Reshaping a minibinder for the sensory transduction protein RegX3

The starting design is a 63-residue minibinder that lays two helices against RegX3, a sensory transduction protein from Bacillota. The target sequence may represent just one domain.

Target: MKELLSRVNALIRRAYGQTEDKQLSFGGIVINTATRTVTRNGEKVMLAQREFDLLVYLCRNRNTAIPKEKLLSEVWGAFSEVEPSTLTVHIRWLREKLEDDPASPKYIKTVWRLGYMLEVDE

Starting design: MSEDDEARDDILDERMTDLMIELYKQSGGGDDLERQEKFAAEAAKRLKAFEELLAALRRRRRQ

Folding the sequences together gives this model.
Amino acid sequence: MKELLSRVNALIRRAYGQTEDKQLSFGGIVINTATRTVTRNGEKVMLAQREFDLLVYLCRNRNTAIPKEKLLSEVWGAFSEVEPSTLTVHIRWLREKLEDDPASPKYIKTVWRLGYMLEVDE
Amino acid sequence: MSEDDEARDDILDERMTDLMIELYKQSGGGDDLERQEKFAAEAAKRLKAFEELLAALRRRRRQ
Repeated sequence: MKELLSRVNALIRRAYGQTEDKQLSFGGIVINTATRTVTRNGEKVMLAQREFDLLVYLCRNRNTAIPKEKLLSEVWGAFSEVEPSTLTVHIRWLREKLEDDPASPKYIKTVWRLGYMLEVDE
Repeated sequence: MSEDDEARDDILDERMTDLMIELYKQSGGGDDLERQEKFAAEAAKRLKAFEELLAALRRRRRQ
């Protein structure tokens, strides 16, 4: 019973939250959460499922450094068995696709000893 | 683990990840999302093994 109620509550939270925030944007990047599409300067960018989920989470918490453990649990699930470096690899893939220079990112930044942040002016 | 060690480990993790993705790109990897995800899983395992090797080497230097 508790597992079923937990699953129902999670589905309600996703549906409720997603209907409030259809489009996110920063620096020429537009994210449509309803269609799960991303464009950069008008050109479509192909993201894997976890890359998209990670990007949306960072964008909804922009200008806030998020600890690595929290990103892993929120994007991959609290009980997932993924290696922690999975996050590092997905961050690099996002930078490859969305930054002008992945080695010197403008938006998707590392906060050393803590985690990552989507940093935007404004 | 000390604060300096945590920062150093974070830097090494990012630099090793950057190197692995550069090699993937040179091998003809690209825009195939399934291939990207297979690579990501394999890279994460190799990064874990590298961290374990570093930890073992640090223990030997303290002996």

Both binder helices rest on the target helix that carries Val89, Arg92 and Trp93. The first also reaches the target's Trp112 and Arg113 and forms several salt bridges, while the second runs from the target's Met46 loop toward its Glu83. All structures and outcomes here are computational predictions, and none has been measured. Each variant is built on the current lead, initially the starting design, and compared with it.

1. The first variant puts glycine in place of the binder's Asp10, arginine in place of Glu14 and valine in place of Lys25. The old residues form salt bridges with the target's Lys68, Arg95 and Glu96, respectively. It ranks worse, with no reliable placement on the target. Losing three charge pairs is a likely cause, and Arg14 would also face a positive residue.

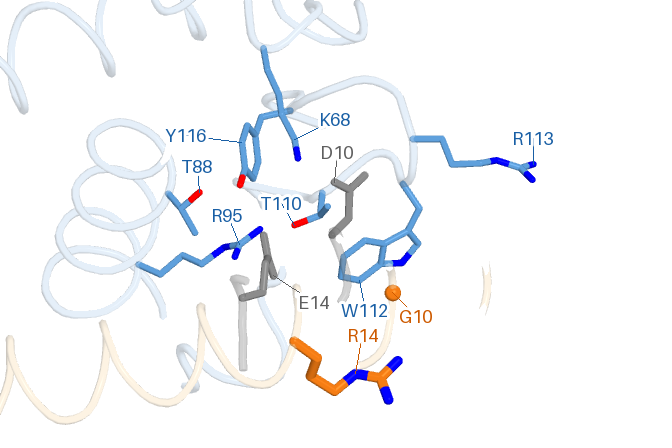
Arg14 and Gly10 overlaid on the lead's pose near target Lys68, Arg95 and Trp112, with old side chains gray, new ones orange and target residues blue. Each close-up shows one of several predicted models, with close polar atoms joined by dashes; some don't hold up in repeat predictions, and the text doesn't count them.

2. Next comes lysine in place of Ala40, which touches the target's Val89, and glutamate in place of Lys48, which lies against the target's Glu83. This ranks worse, and its position is uncertain. Lysine may be too long for the space by Val89, and Glu48 would bring two acids together.

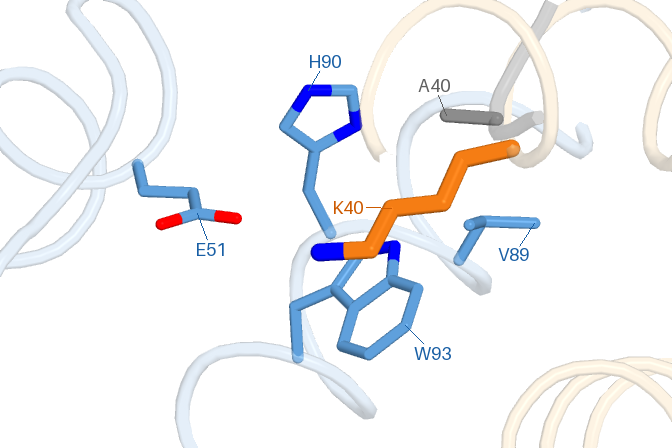
Lys40 overlaid on the lead's pose near target Val89, His90 and Trp93.

3. Here asparagine goes in place of Glu37, tryptophan in place of Phe39 and isoleucine in place of Ala40. Glu37 touches the target's Ala48 and hydrogen-bonds to its His90, while Phe39 and Ala40 meet its Trp93 and Val89. The variant ranks worse and finds no dependable pose. Two larger neighbouring side chains could crowd the interface, though the Glu37 replacement may matter too.

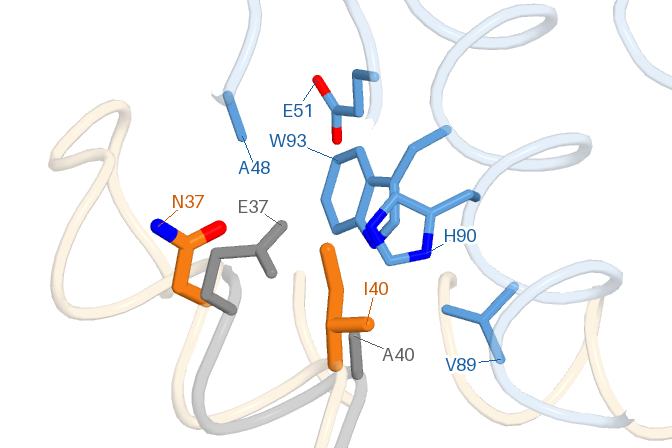
Ile40 and Asn37 with target Ala48, Val89, His90 and Trp93.

4. This variant has leucine in place of Glu37, the partner of the target's His90, and asparagine in place of Lys48, beside the target's Glu83. It ranks worse, leaving the binding arrangement unresolved. Leucine cannot hydrogen-bond through its side chain, and asparagine may be too short to reach Glu83.

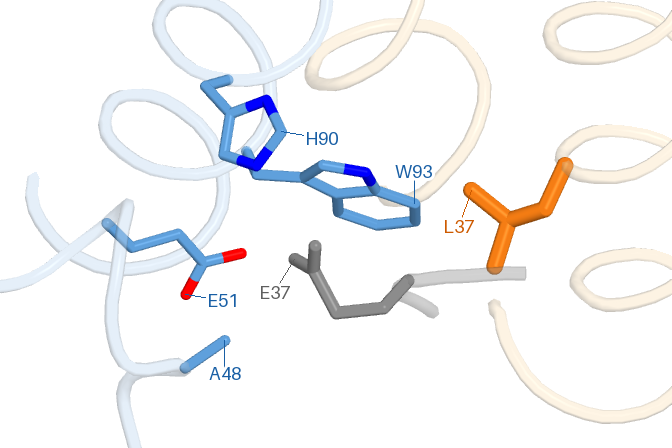
Leu37 overlaid on the lead's pose near target Ala48, Glu51 and His90.

5. Asparagine goes in place of Lys25, which pairs with the target's Glu96, and serine in place of Ala40, next to the target's Val89. The result ranks worse, without a trustworthy pose. The missing salt bridge is a plausible reason, and both new residues favor helices less than the old ones.

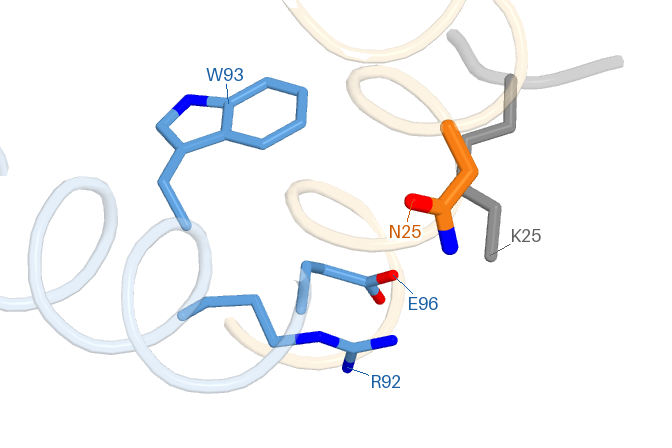
Asn25 overlaid on the lead's pose near target Arg92, Trp93 and Glu96.

6. Two binder acids change: glutamine in place of Glu37, which bonds to the target's His90 but lies near the target's Glu51, and alanine in place of the binder's own Glu51, which grazes the target's Ser85. The pair ranks worse and cannot be placed with confidence. The contacts do not explain this well, since glutamine should ease repulsion while still allowing hydrogen bonds.

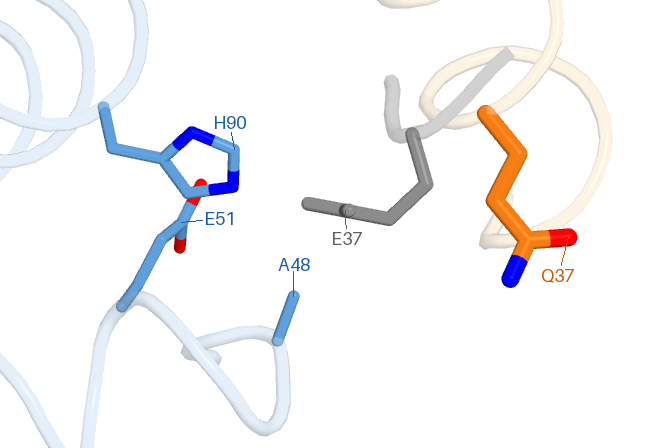
Gln37 overlaid on the lead's pose near target Ala48, Glu51 and His90.

7. Now isoleucine goes in place of Glu14, phenylalanine in place of Leu33 and arginine in place of Glu37. On the target, Glu14 engages Arg95, Thr110 and Tyr116, Leu33 rests on the Met46 loop, and Glu37 meets Ala48 and His90. This combination ranks worse, with no clear docking position. Isoleucine cannot supply Glu14's polar bonds, and the larger side chains may crowd the loop.

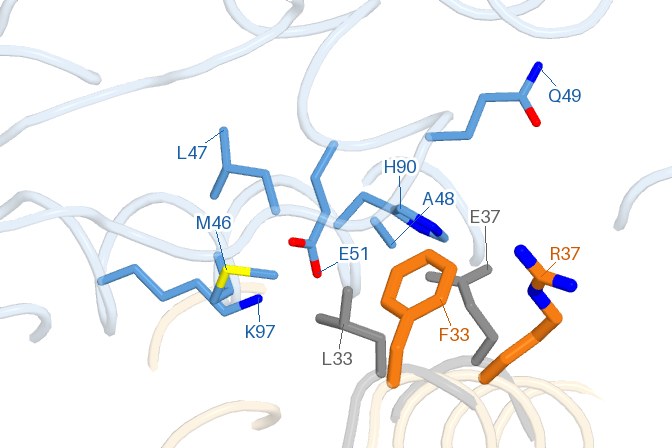
Phe33 and Arg37 overlaid on the lead's pose near target Met46, Ala48 and His90.

8. Leucine in place of Glu37, by the target's Ala48 and His90, is now paired with phenylalanine in place of the binder's Leu47, which touches the target's Ser85. It ranks worse, and the pose is again doubtful. Every variant lacking Glu37 has lost ground, which suggests that it matters, though it has never changed alone.

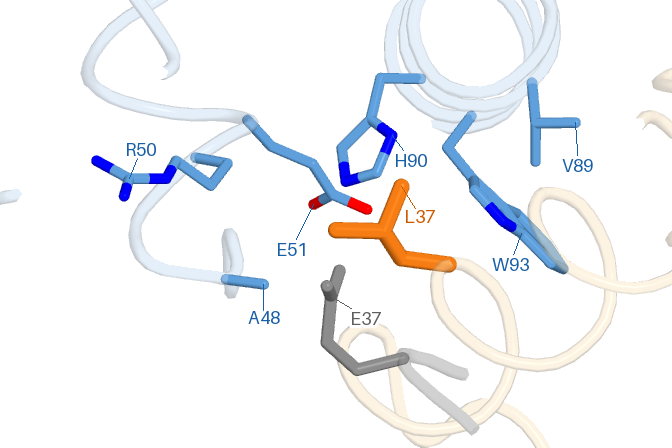
Leu37 overlaid on the lead's pose near target Ala48, His90 and Trp93.

9. The next variant carries tyrosine in place of Glu3, which only brushes the target's Arg113, and histidine in place of Lys48, against the target's Glu83. It ranks better and becomes the current lead. Tyr3 lies against Arg113 and His48 keeps the Glu83 contact, although Phe39 slips off the target's Trp93. Either ring may offer a better contact surface, but their effects cannot be separated.

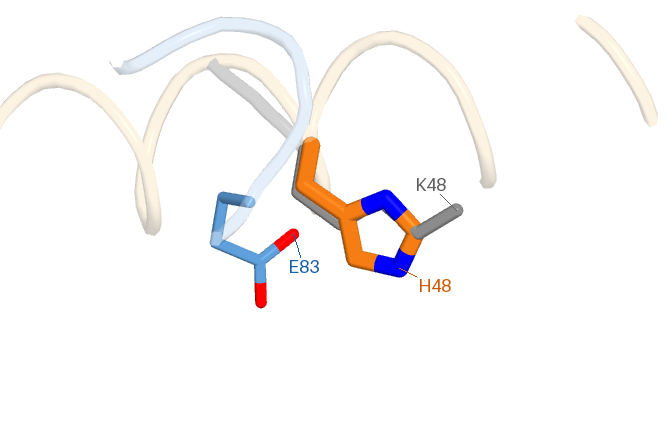
His48 in place of Lys48, with target Glu83.

10. Arginine goes in place of Glu14, which bonds to the target's Arg95 and Thr110, and aspartate in place of Glu37, which now touches only the target's Ala48. This ranks far worse and has no credible pose. Reversing the charge opposite Arg95 is the likeliest problem, though the shorter aspartate may contribute.

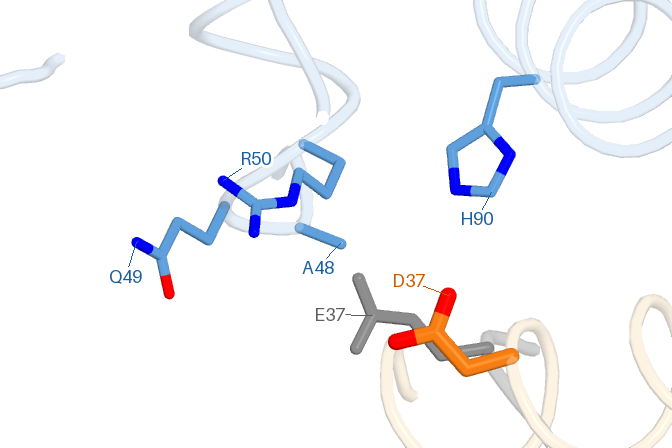
Asp37 overlaid on the lead's pose near target Ala48, Arg50 and His90.

11. This time the replacements are tyrosine in place of Ile21, which sits against the target's Arg92 and Trp93, and aspartate in place of Gln36, which touches Trp93 and hydrogen-bonds to the target's Lys97. The variant ranks far worse, its placement unreliable. Tyrosine may be too bulky here, and aspartate too short to cover Trp93.

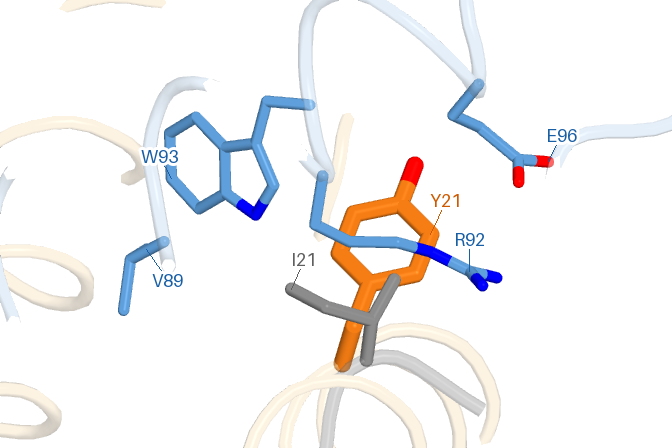
Tyr21 in place of Ile21, with target Arg92, Trp93 and Glu96.

12. Alanine goes in place of Tyr3, against the target's Arg113, and valine in place of Ile21, against the target's Arg92 and Trp93. The variant ranks better and takes over as the current lead. Ala3 hardly reaches Arg113, but Val21 keeps both contacts and Phe39 returns to Trp93. The smaller valine may let the helices settle more snugly, and a ring at position 3 appears dispensable.

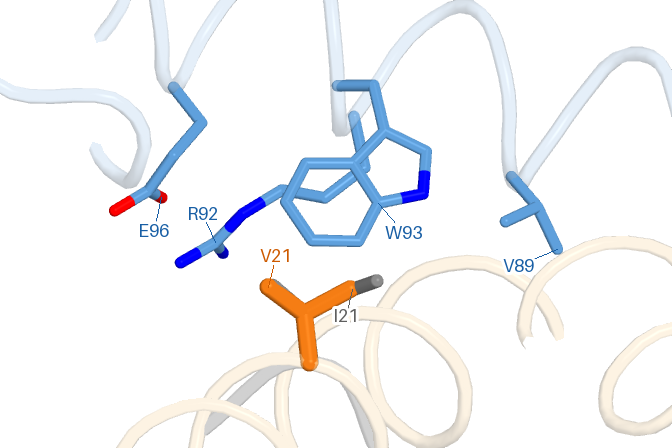
Val21 in place of Ile21, with target Val89, Arg92 and Trp93.

13. Methionine in place of Lys25, the salt-bridge partner of the target's Glu96, comes with phenylalanine in place of Leu33, which touches the target's Met46 and Leu47. Together they rank far worse, with no settled pose. Methionine has roughly lysine's length without its charge, so the lost bridge is a suspect, but Phe33 also appeared in an earlier setback.

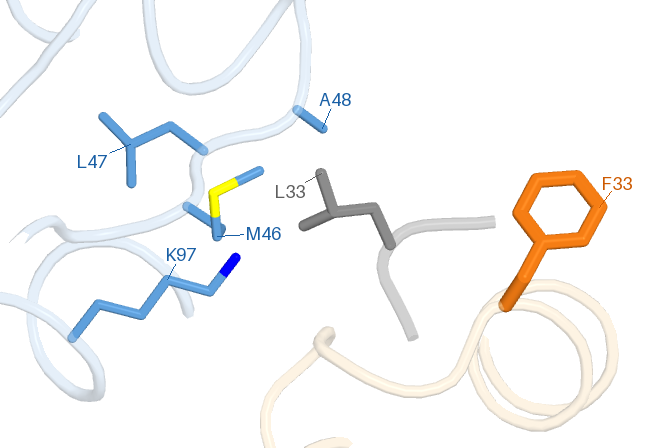
Phe33 overlaid on the lead's pose near target Met46, Leu47 and Ala48.

14. This variant has phenylalanine in place of Met16, arginine in place of Gln36 and threonine in place of Ala40. Met16 has no consistent target contact, Gln36 meets the target's Trp93 and Lys97, and Ala40 touches its Val89. It ranks far better, and all three replacements enter the current lead. Arg36 stays against Trp93, forms a salt bridge with the target's Glu51 and hydrogen-bonds to the target's Met46 backbone. Thr40 keeps Val89 and adds a hydrogen bond to Trp93, while Phe16 makes no steady contact. The binder's Asp31 now pairs with Lys97, perhaps offsetting the like charge of nearby Arg36, and Asp13 loses its hold on the target's Ser85 and Thr88. The new polar network probably explains the gain, though no replacement is isolated.

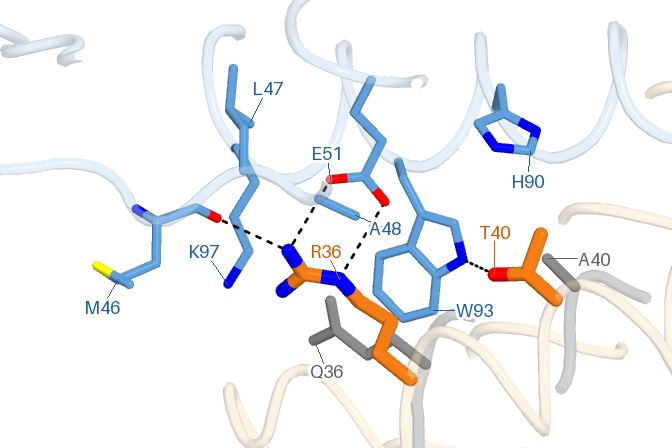
Arg36 and Thr40 with target Met46, Glu51, Trp93 and Lys97.

15. Methionine goes in place of Tyr24, which leans on the target's Trp93, and glutamine in place of Ala44, which sits against the target's Glu83 and Thr86. The result ranks far worse and lacks a convincing pose. It gives up an aromatic contact, and glutamine may not fit where alanine did.

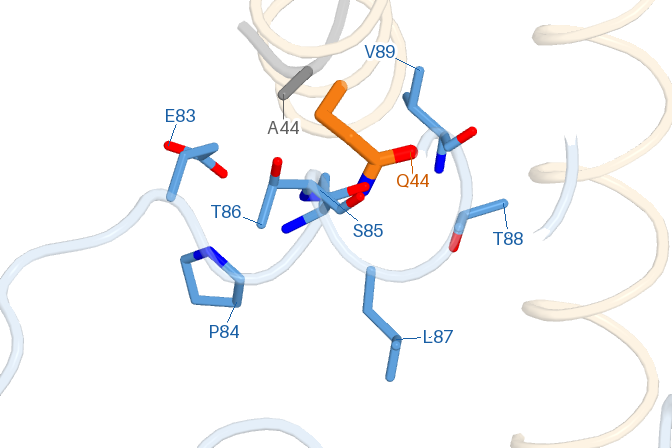
Gln44 overlaid on the lead's pose near target Glu83, Ser85 and Thr86.

16. Here glutamine goes in place of Ile11, against the target's Trp112, and valine in place of Thr17, against the target's Thr88, Val89 and Arg92. The variant ranks about the same, so the current lead stays. Both new residues keep those contacts. Valine closely matches threonine's shape, suggesting that the hydroxyl is not essential.

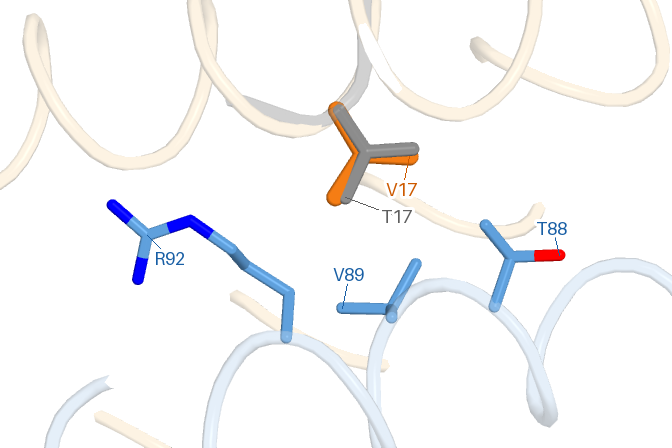
Val17 in place of Thr17, with target Thr88, Val89 and Arg92.

17. Glutamine in place of Ile11 and valine in place of Thr17, by the target's Trp112 and Val89, are joined by arginine in place of His48, which hydrogen-bonds to the target's Glu83. This ranks about level with the current lead and is not carried forward. Gln11 and Val17 keep their contacts, and Arg48 forms a salt bridge with Glu83, apparently an even trade for histidine's bond.

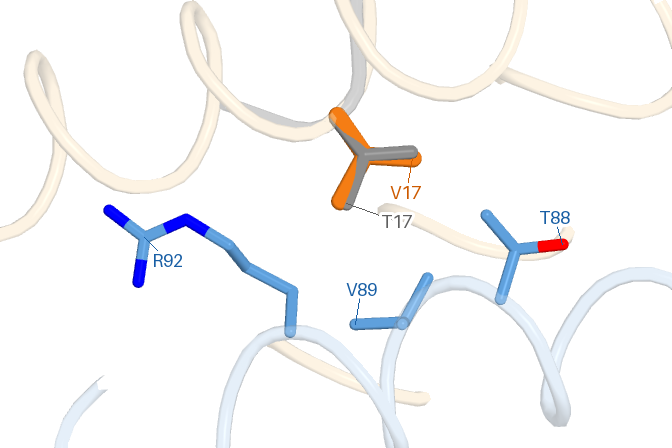
Val17 in place of Thr17 in this variant, beside target Thr88, Val89 and Arg92.

The best design overall is variant 14, which ranks far better than the start and has a confidently predicted interface. It differs from the start by Ala3, Phe16, Val21, Arg36, Thr40 and His48.

Final design: MSADDEARDDILDERFTDLMVELYKQSGGGDDLERREKFTAEAAKRLHAFEELLAALRRRRRQ

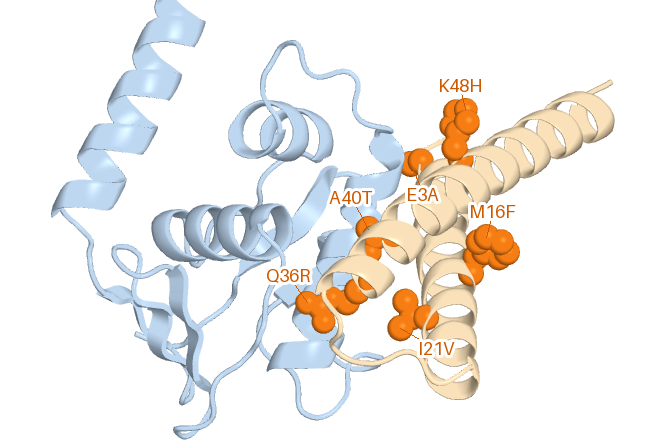
The final complex, with the target pale blue, the binder pale orange and side chains that differ from the start as orange spheres.

The predictions favor a binder that surrounds the target's Val89 and Trp93 with well-sized side chains: compact ones at positions 17 and 21, aromatics at 24 and 39, and threonine at 40, which can both pack and hydrogen-bond. Arginine at 36 links this core to the target's Glu51 and Met46 backbone.

Around that core, they favor complementary charges. The binder's Asp10, Glu14, Asp18 and Asp31 face the target's Lys68, Arg95, Arg92 and Lys97, its Lys25 faces Glu96, and histidine or arginine at 48 suits Glu83. Position 11 tolerates isoleucine or glutamine against the target's Trp112.

Because the replacements came in groups, the cautions are tentative. The predictions argue against removing the charge at 14 or 25, replacing Glu37, putting an acid at 36 or 48, and adding bulky side chains at 21, 33, 40 or 44.